The target is a DUF4176 domain-containing protein from Allobaculum stercoricanis, or possibly one domain of it. The site is centred on a largely hydrophobic strand that runs through a loop into a helix, and an 83-residue minibinder lays two helices against it. All structures and binding effects described here come from computation, and none has been measured.

Target sequence: MKDFLPLGTIVTLKGGSKRVMIVGRLQQETNNQMIYDYSAVCWPEGMIDSKQVYLFNHEDLAMIWFIGYQDQEEFEVRASLERECSKLNRQSTSL

Starting binder: GKLTPKEAVEAYKKNIDKTKELMLKSKKDYLKTQKEKMKKEGVSDEEIQEKTAKLNEELREILDEQFAREEEILRQAEEYANQ

The target's strand carries Met63, Ile64, Trp65 and Phe66, its loop Ile67 through Asp71, and the following helix Gln72 and Phi75's neighbours up to Arg78. Each mutant is made from the running best and compared with it, and swaps always refer to the binder.

The first mutant is K27E/E70Q. Lys27, in the first helix, grazes the target's Met63, while Glu70, in the second, lightly touches its Ile67, Gly68 and Gln70. The pair is predicted to diminish binding. Both new residues make only glancing contact, and the binder loses some packing against the target's Ile67, Gln72 and Phe75. Either change of charge could be responsible.

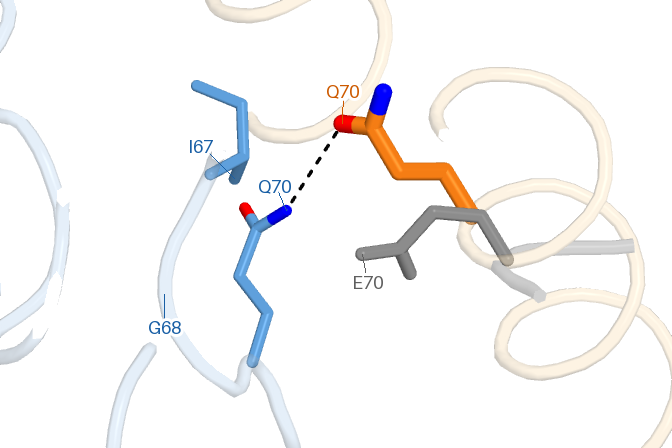
E70Q beside the target's Ile67, Gly68 and Gln70, with the old side chain gray, the new one orange and target residues blue. Dashes in these pictures mark polar contacts in a single prediction; a bond that most other predictions lack is treated as absent in the text.

M23I changes a first-helix methionine that rests on the target's Ile64 and Ile67. It is predicted to be deleterious, and the model cannot place the binder with confidence. A flexible methionine may settle between these isoleucines more easily than a branched side chain can.

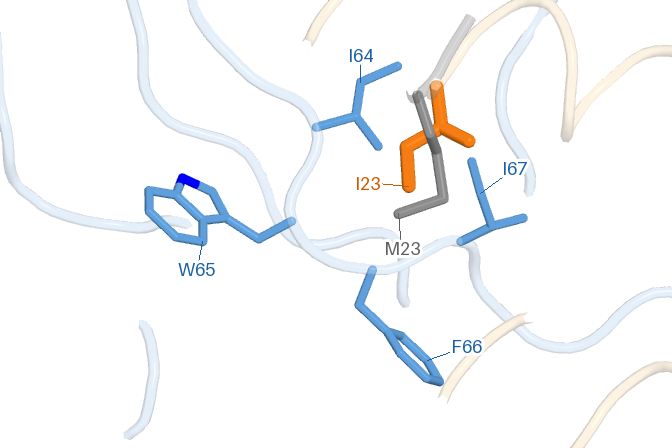
M23I with the target's Ile64, Trp65, Phe66 and Ile67.

Arg69, in the second helix, lies against the target's Phe66. The swap R69G is predicted to diminish binding. Glycine makes no lasting contact, although the binder's Gln66 now meets the ring. The swap probably costs both a long packing surface and some helix stability.

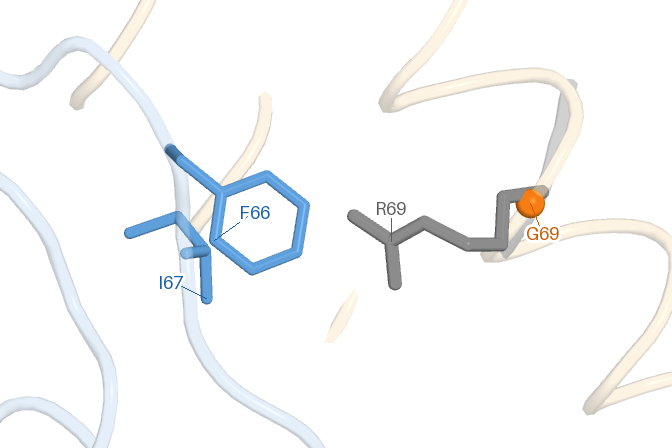
R69G near the target's Phe66 and Ile67.

A8N/N15F alters two first-helix positions. Ala8 packs against the target's Gln72, and Asn15 touches its Phe75 and hydrogen-bonds to its Arg78. The mutant is predicted to be neutral. Asn8 only brushes the target, while Phe15 packs against Phe75 and Arg78 without the hydrogen bond, so gains and losses may cancel.

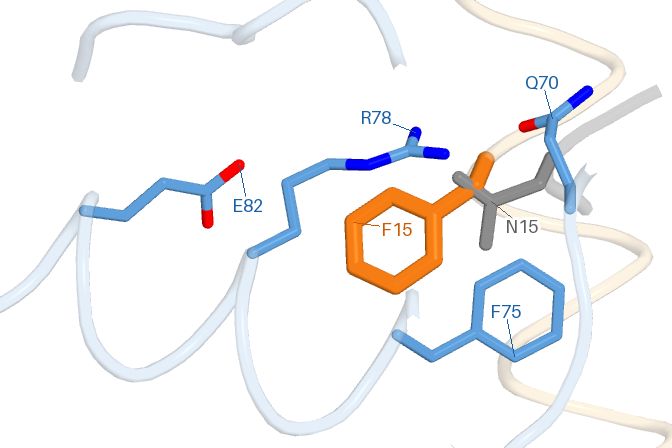
N15F among the target's Gln70, Phe75, Arg78 and Glu82.

Y12L replaces a first-helix tyrosine that contacts the target's Gln70 and Phe75. Predicted binding is essentially unchanged. Leu12 sits against the target's Gln70 and Asp71 and leaves Phe75, which suggests that the tyrosine ring is dispensable.

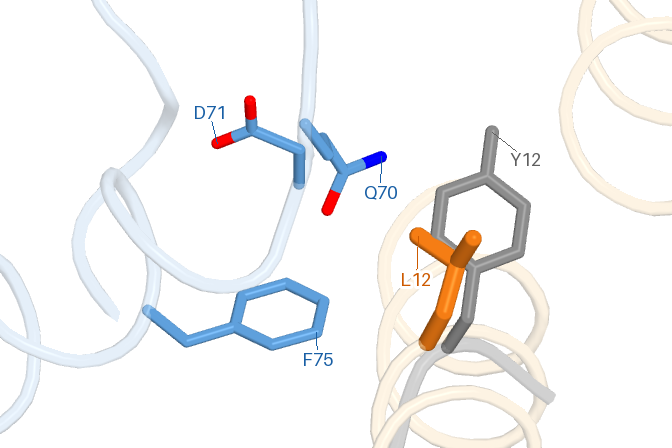
Y12L with the target's Gln70, Asp71 and Phe75.

In S26K/Y80K, the first swap removes a serine that touches the target's Met63 and Ile64 and hydrogen-bonds to the Ile64 backbone. The second removes a tyrosine with no steady target contact. This mutant is predicted to boost binding and becomes the running best. Lys26 keeps both packing partners and reaches on to the target's Leu61, packing against it and hydrogen-bonding to its backbone. Lysine's hydrocarbon stem and polar tip seem suited to this strand edge. Lys80 stays off the interface, but neither swap is tested alone, so the credit remains shared.

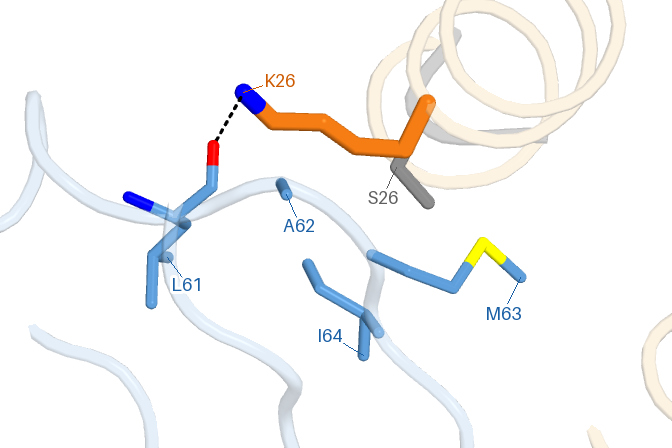
S26K along the target's Leu61, Ala62, Met63 and Ile64.

K26W exchanges that lysine, with its contacts to the target's Leu61, Met63 and Ile64, for tryptophan. It is predicted to diminish binding sharply, and no reliable pose emerges. A broad, rigid ring may not fit where serine and the slender lysine both do.

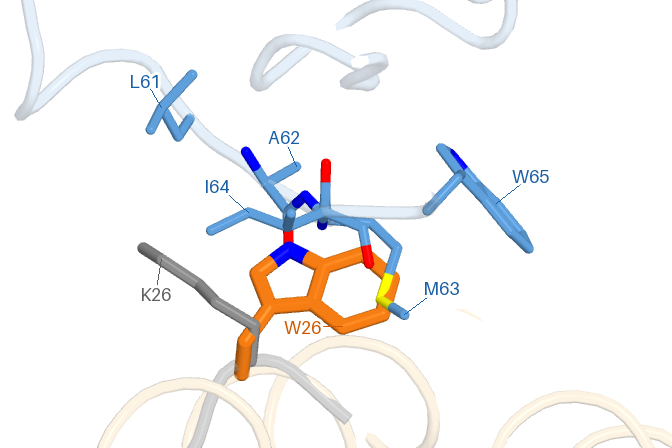
K26W laid onto the earlier design's pose, beside the target's Leu61 through Trp65.

In the running best, Tyr12 packs against the target's Asp71 and Phe75 and hydrogen-bonds to the backbone of its Gln72. Y12H is predicted to be beneficial and is carried forward. His12 keeps only the Phe75 contact, but the binder's Thr19 gains a hydrogen bond to the target's Gln70, and its Glu70 packs against the target's Ile67. Some contacts are lost nearby. Since leucine was neutral, shrinking the side chain seems insufficient, and a compact polar ring may let the helices seat better.

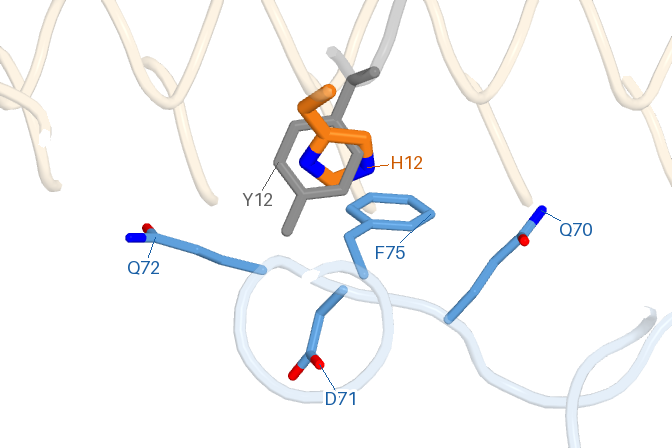
Y12H with the target's Gln70, Asp71, Gln72 and Phe75.

L59A shortens a second-helix leucine that covers the target's Met63 and Trp65. The swap is predicted to be deleterious. Alanine hardly reaches Met63 and misses Trp65, probably leaving this hydrophobic patch underfilled.

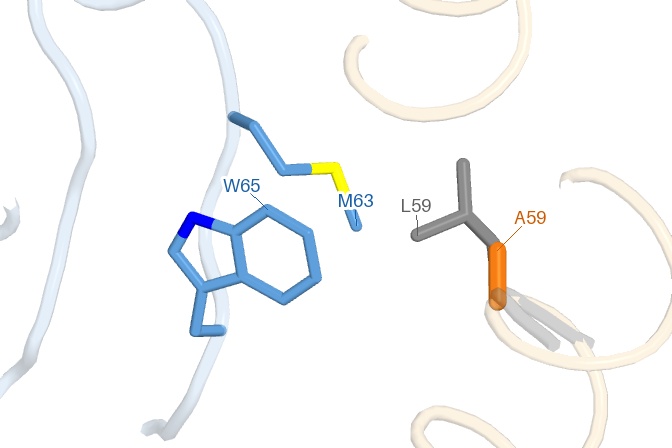
L59A opposite the target's Met63 and Trp65.

Thr19, in the first helix, packs against the target's Ile67 and hydrogen-bonds to its Gln70. T19G is predicted to be strongly deleterious, with no trustworthy placement of the binder. Glycine can supply neither interaction and may also loosen the helix.

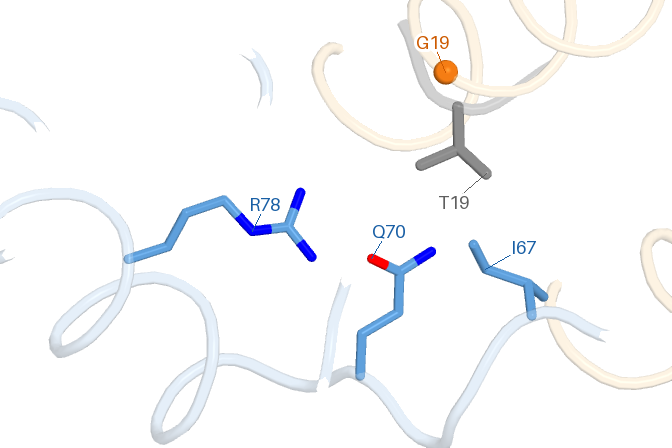
T19G laid onto the earlier design's pose, near the target's Ile67, Gln70 and Arg78.

Q66S changes a second-helix glutamine that touches the target's Phe66 and hydrogen-bonds to the backbone of its Ile67. The mutant is predicted to boost binding and becomes the running best. Ser66 only skims Ile67, while the binder's Lys26 regains packing against the target's Leu61. The lost contacts do not explain the gain, though a smaller residue may relieve crowding.

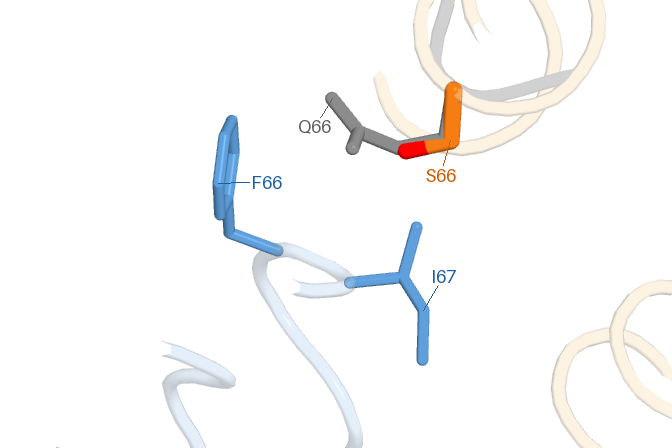
Q66S beside the target's Phe66 and Ile67.

L63I alters a second-helix leucine that makes only faint contact with the target's Met63. It is predicted to diminish binding greatly. Ile63 has no steady target contact, and the binder's Glu70 comes off the target's Ile67. These small changes hardly account for so large an effect. Branching close to the backbone may disturb how the binder's own helices pack.

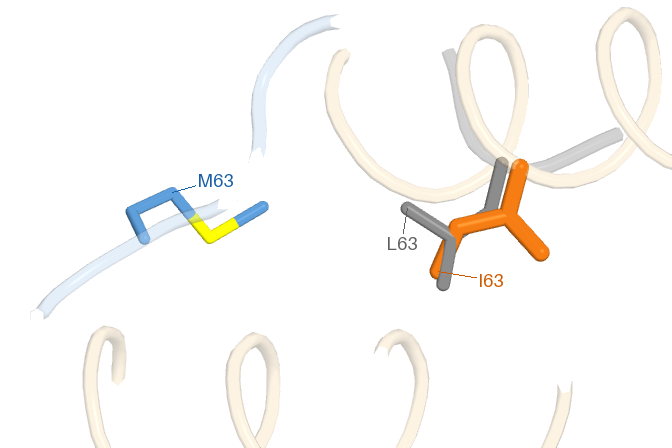
L63I near the target's Met63.

T19L puts leucine in place of the threonine that contacts the target's Ile67 and Gln70. The swap is predicted to be deleterious. Leu19 still packs against Ile67 but cannot hydrogen-bond to Gln70. Together with the larger loss for glycine, this suggests that both threonine's packing and its hydroxyl count.

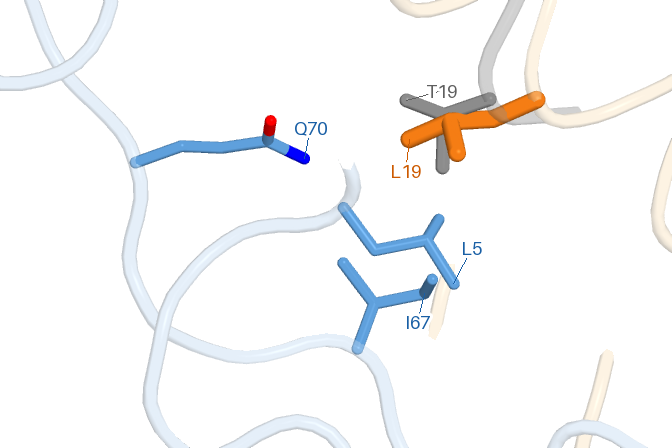
T19L with the target's Leu5, Ile67 and Gln70.

Y30W/E70F changes one residue in each helix. Tyr30 rests on the target's Met63 and Trp65, while Glu70 packs against its Ile67 and Gln70 and hydrogen-bonds to the latter. The pair is predicted to diminish binding. Trp30 keeps both partners, but Phe70 retains only Ile67, and the binder's Thr19 also loses its bond to the target's Gln70. Lost polar contacts are a plausible cause, though the swaps are not separated here.

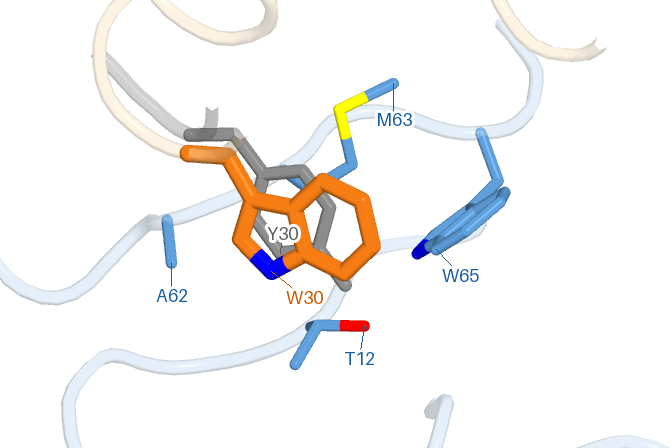
Y30W with the target's Thr12, Ala62, Met63 and Trp65.

A8V/L59A enlarges the alanine against the target's Gln72 and trims the leucine over its Met63 and Trp65. The combination is predicted to be strongly deleterious. Val8 still meets Gln72, but Ala59 again abandons Trp65, and the binder's Thr19 and Glu70 lose contacts with the target's loop. The drop exceeds that for L59A alone in an earlier design, hinting that both swaps contribute.

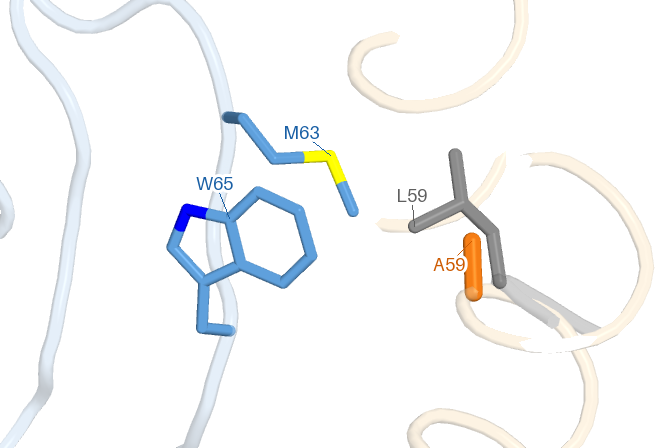
L59A facing the target's Met63 and Trp65.

A8V by itself changes only the alanine that touches the target's Gln72. It is predicted to diminish binding. Valine keeps that contact, but the target's Gln70 loses its hydrogen bond from the binder's Thr19 and its packing with Glu70, bonding to the binder's Asn15 instead. The branched side chain may nudge the helix out of position. Asparagine was tolerated here alongside N15F, so size alone is an unlikely explanation.

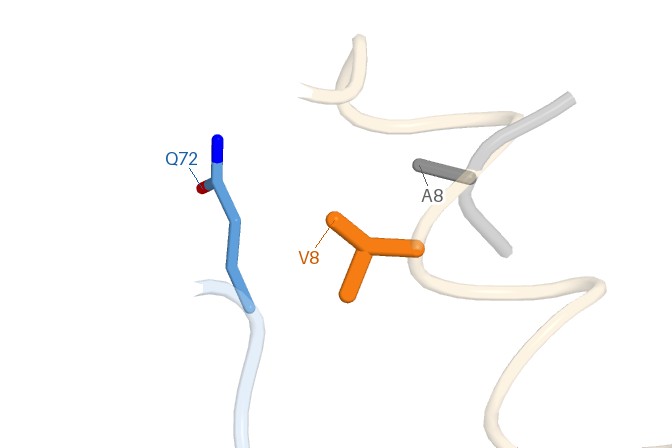
A8V against the target's Gln72.

Leu22, in the first helix, packs against the target's Ile64. L22K is predicted to diminish binding severely, and the binder's pose becomes uncertain. Placing a charge against this hydrophobic side chain is probably costly.

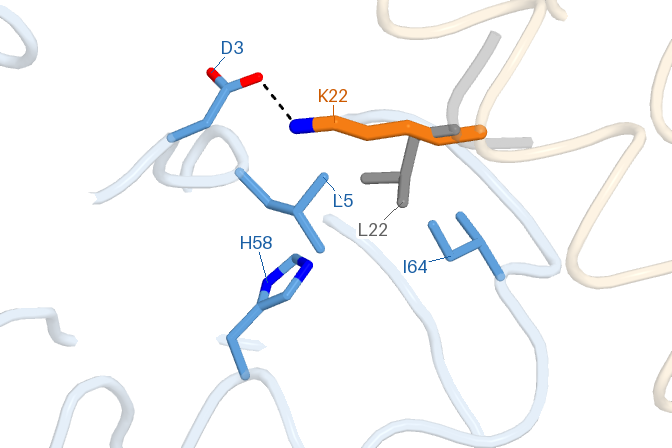
L22K with the target's Asp3, Leu5, His58 and Ile64.

G1S/Y30W changes the terminal glycine, which has no lasting target contact, and the tyrosine over the target's Met63 and Trp65. The mutant is predicted to be neutral, so the running best stands. Ser1 remains clear of the target, and Trp30 adds a contact with its Ala62. Tryptophan thus appears tolerated, making E70F the likelier cause of the earlier loss with Y30W/E70F.

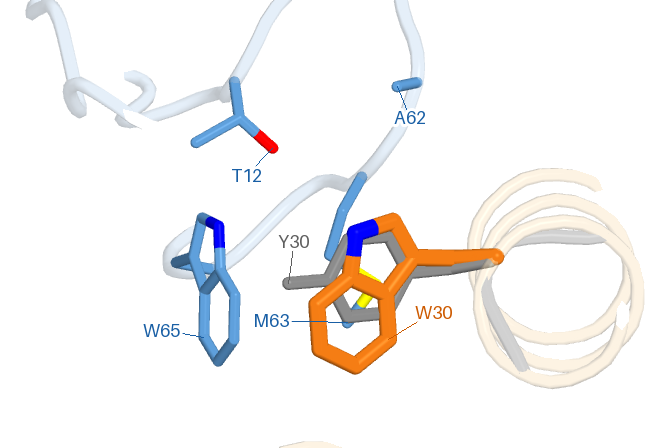
Y30W beside the target's Thr12, Ala62, Met63 and Trp65.

The best design overall carries Y12H/S26K/Q66S/Y80K. It is predicted to bind far better than the starting design, and its interface is modelled with confidence.

Final binder: GKLTPKEAVEAHKKNIDKTKELMLKKKKDYLKTQKEKMKKEGVSDEEIQEKTAKLNEELREILDESFAREEEILRQAEEKANQ

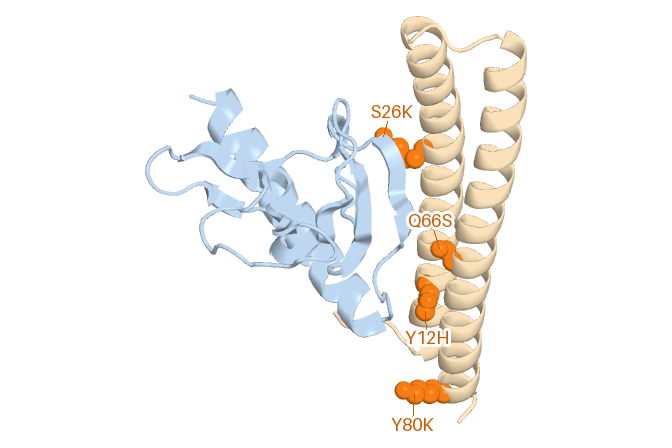
The final complex, with the target pale blue, the binder pale orange and side chains that differ from the start as orange spheres.

The predictions favor a binder that covers the target's strand with well-fitted hydrophobic side chains: Leu22 and Met23 on the target's Ile64, and Leu59, Ile62 and an aromatic residue at position 30 over its Met63 and Trp65 patch. The binder's Arg69 and Ile73 extend this cover to the target's Phe66 and Tyr69. Around it, the predictions favor residues that both pack and hydrogen-bond, with Lys26 reaching the target's Leu61, and Thr19 and Glu70 engaging its Ile67 and Gln70. Compact residues do well elsewhere on the binder, namely Ala8 by the target's Gln72, His12 by its Phe75 and Ser66 near its Ile67.

On the binder, the predictions argue against glycine at positions 19 and 69, a lysine at 22, a bulky ring at 26 and a shortened side chain at 59. They also disfavor branching next to the backbone at 8, 23 and 63, and swaps that strip the target's Gln70 of its polar partners.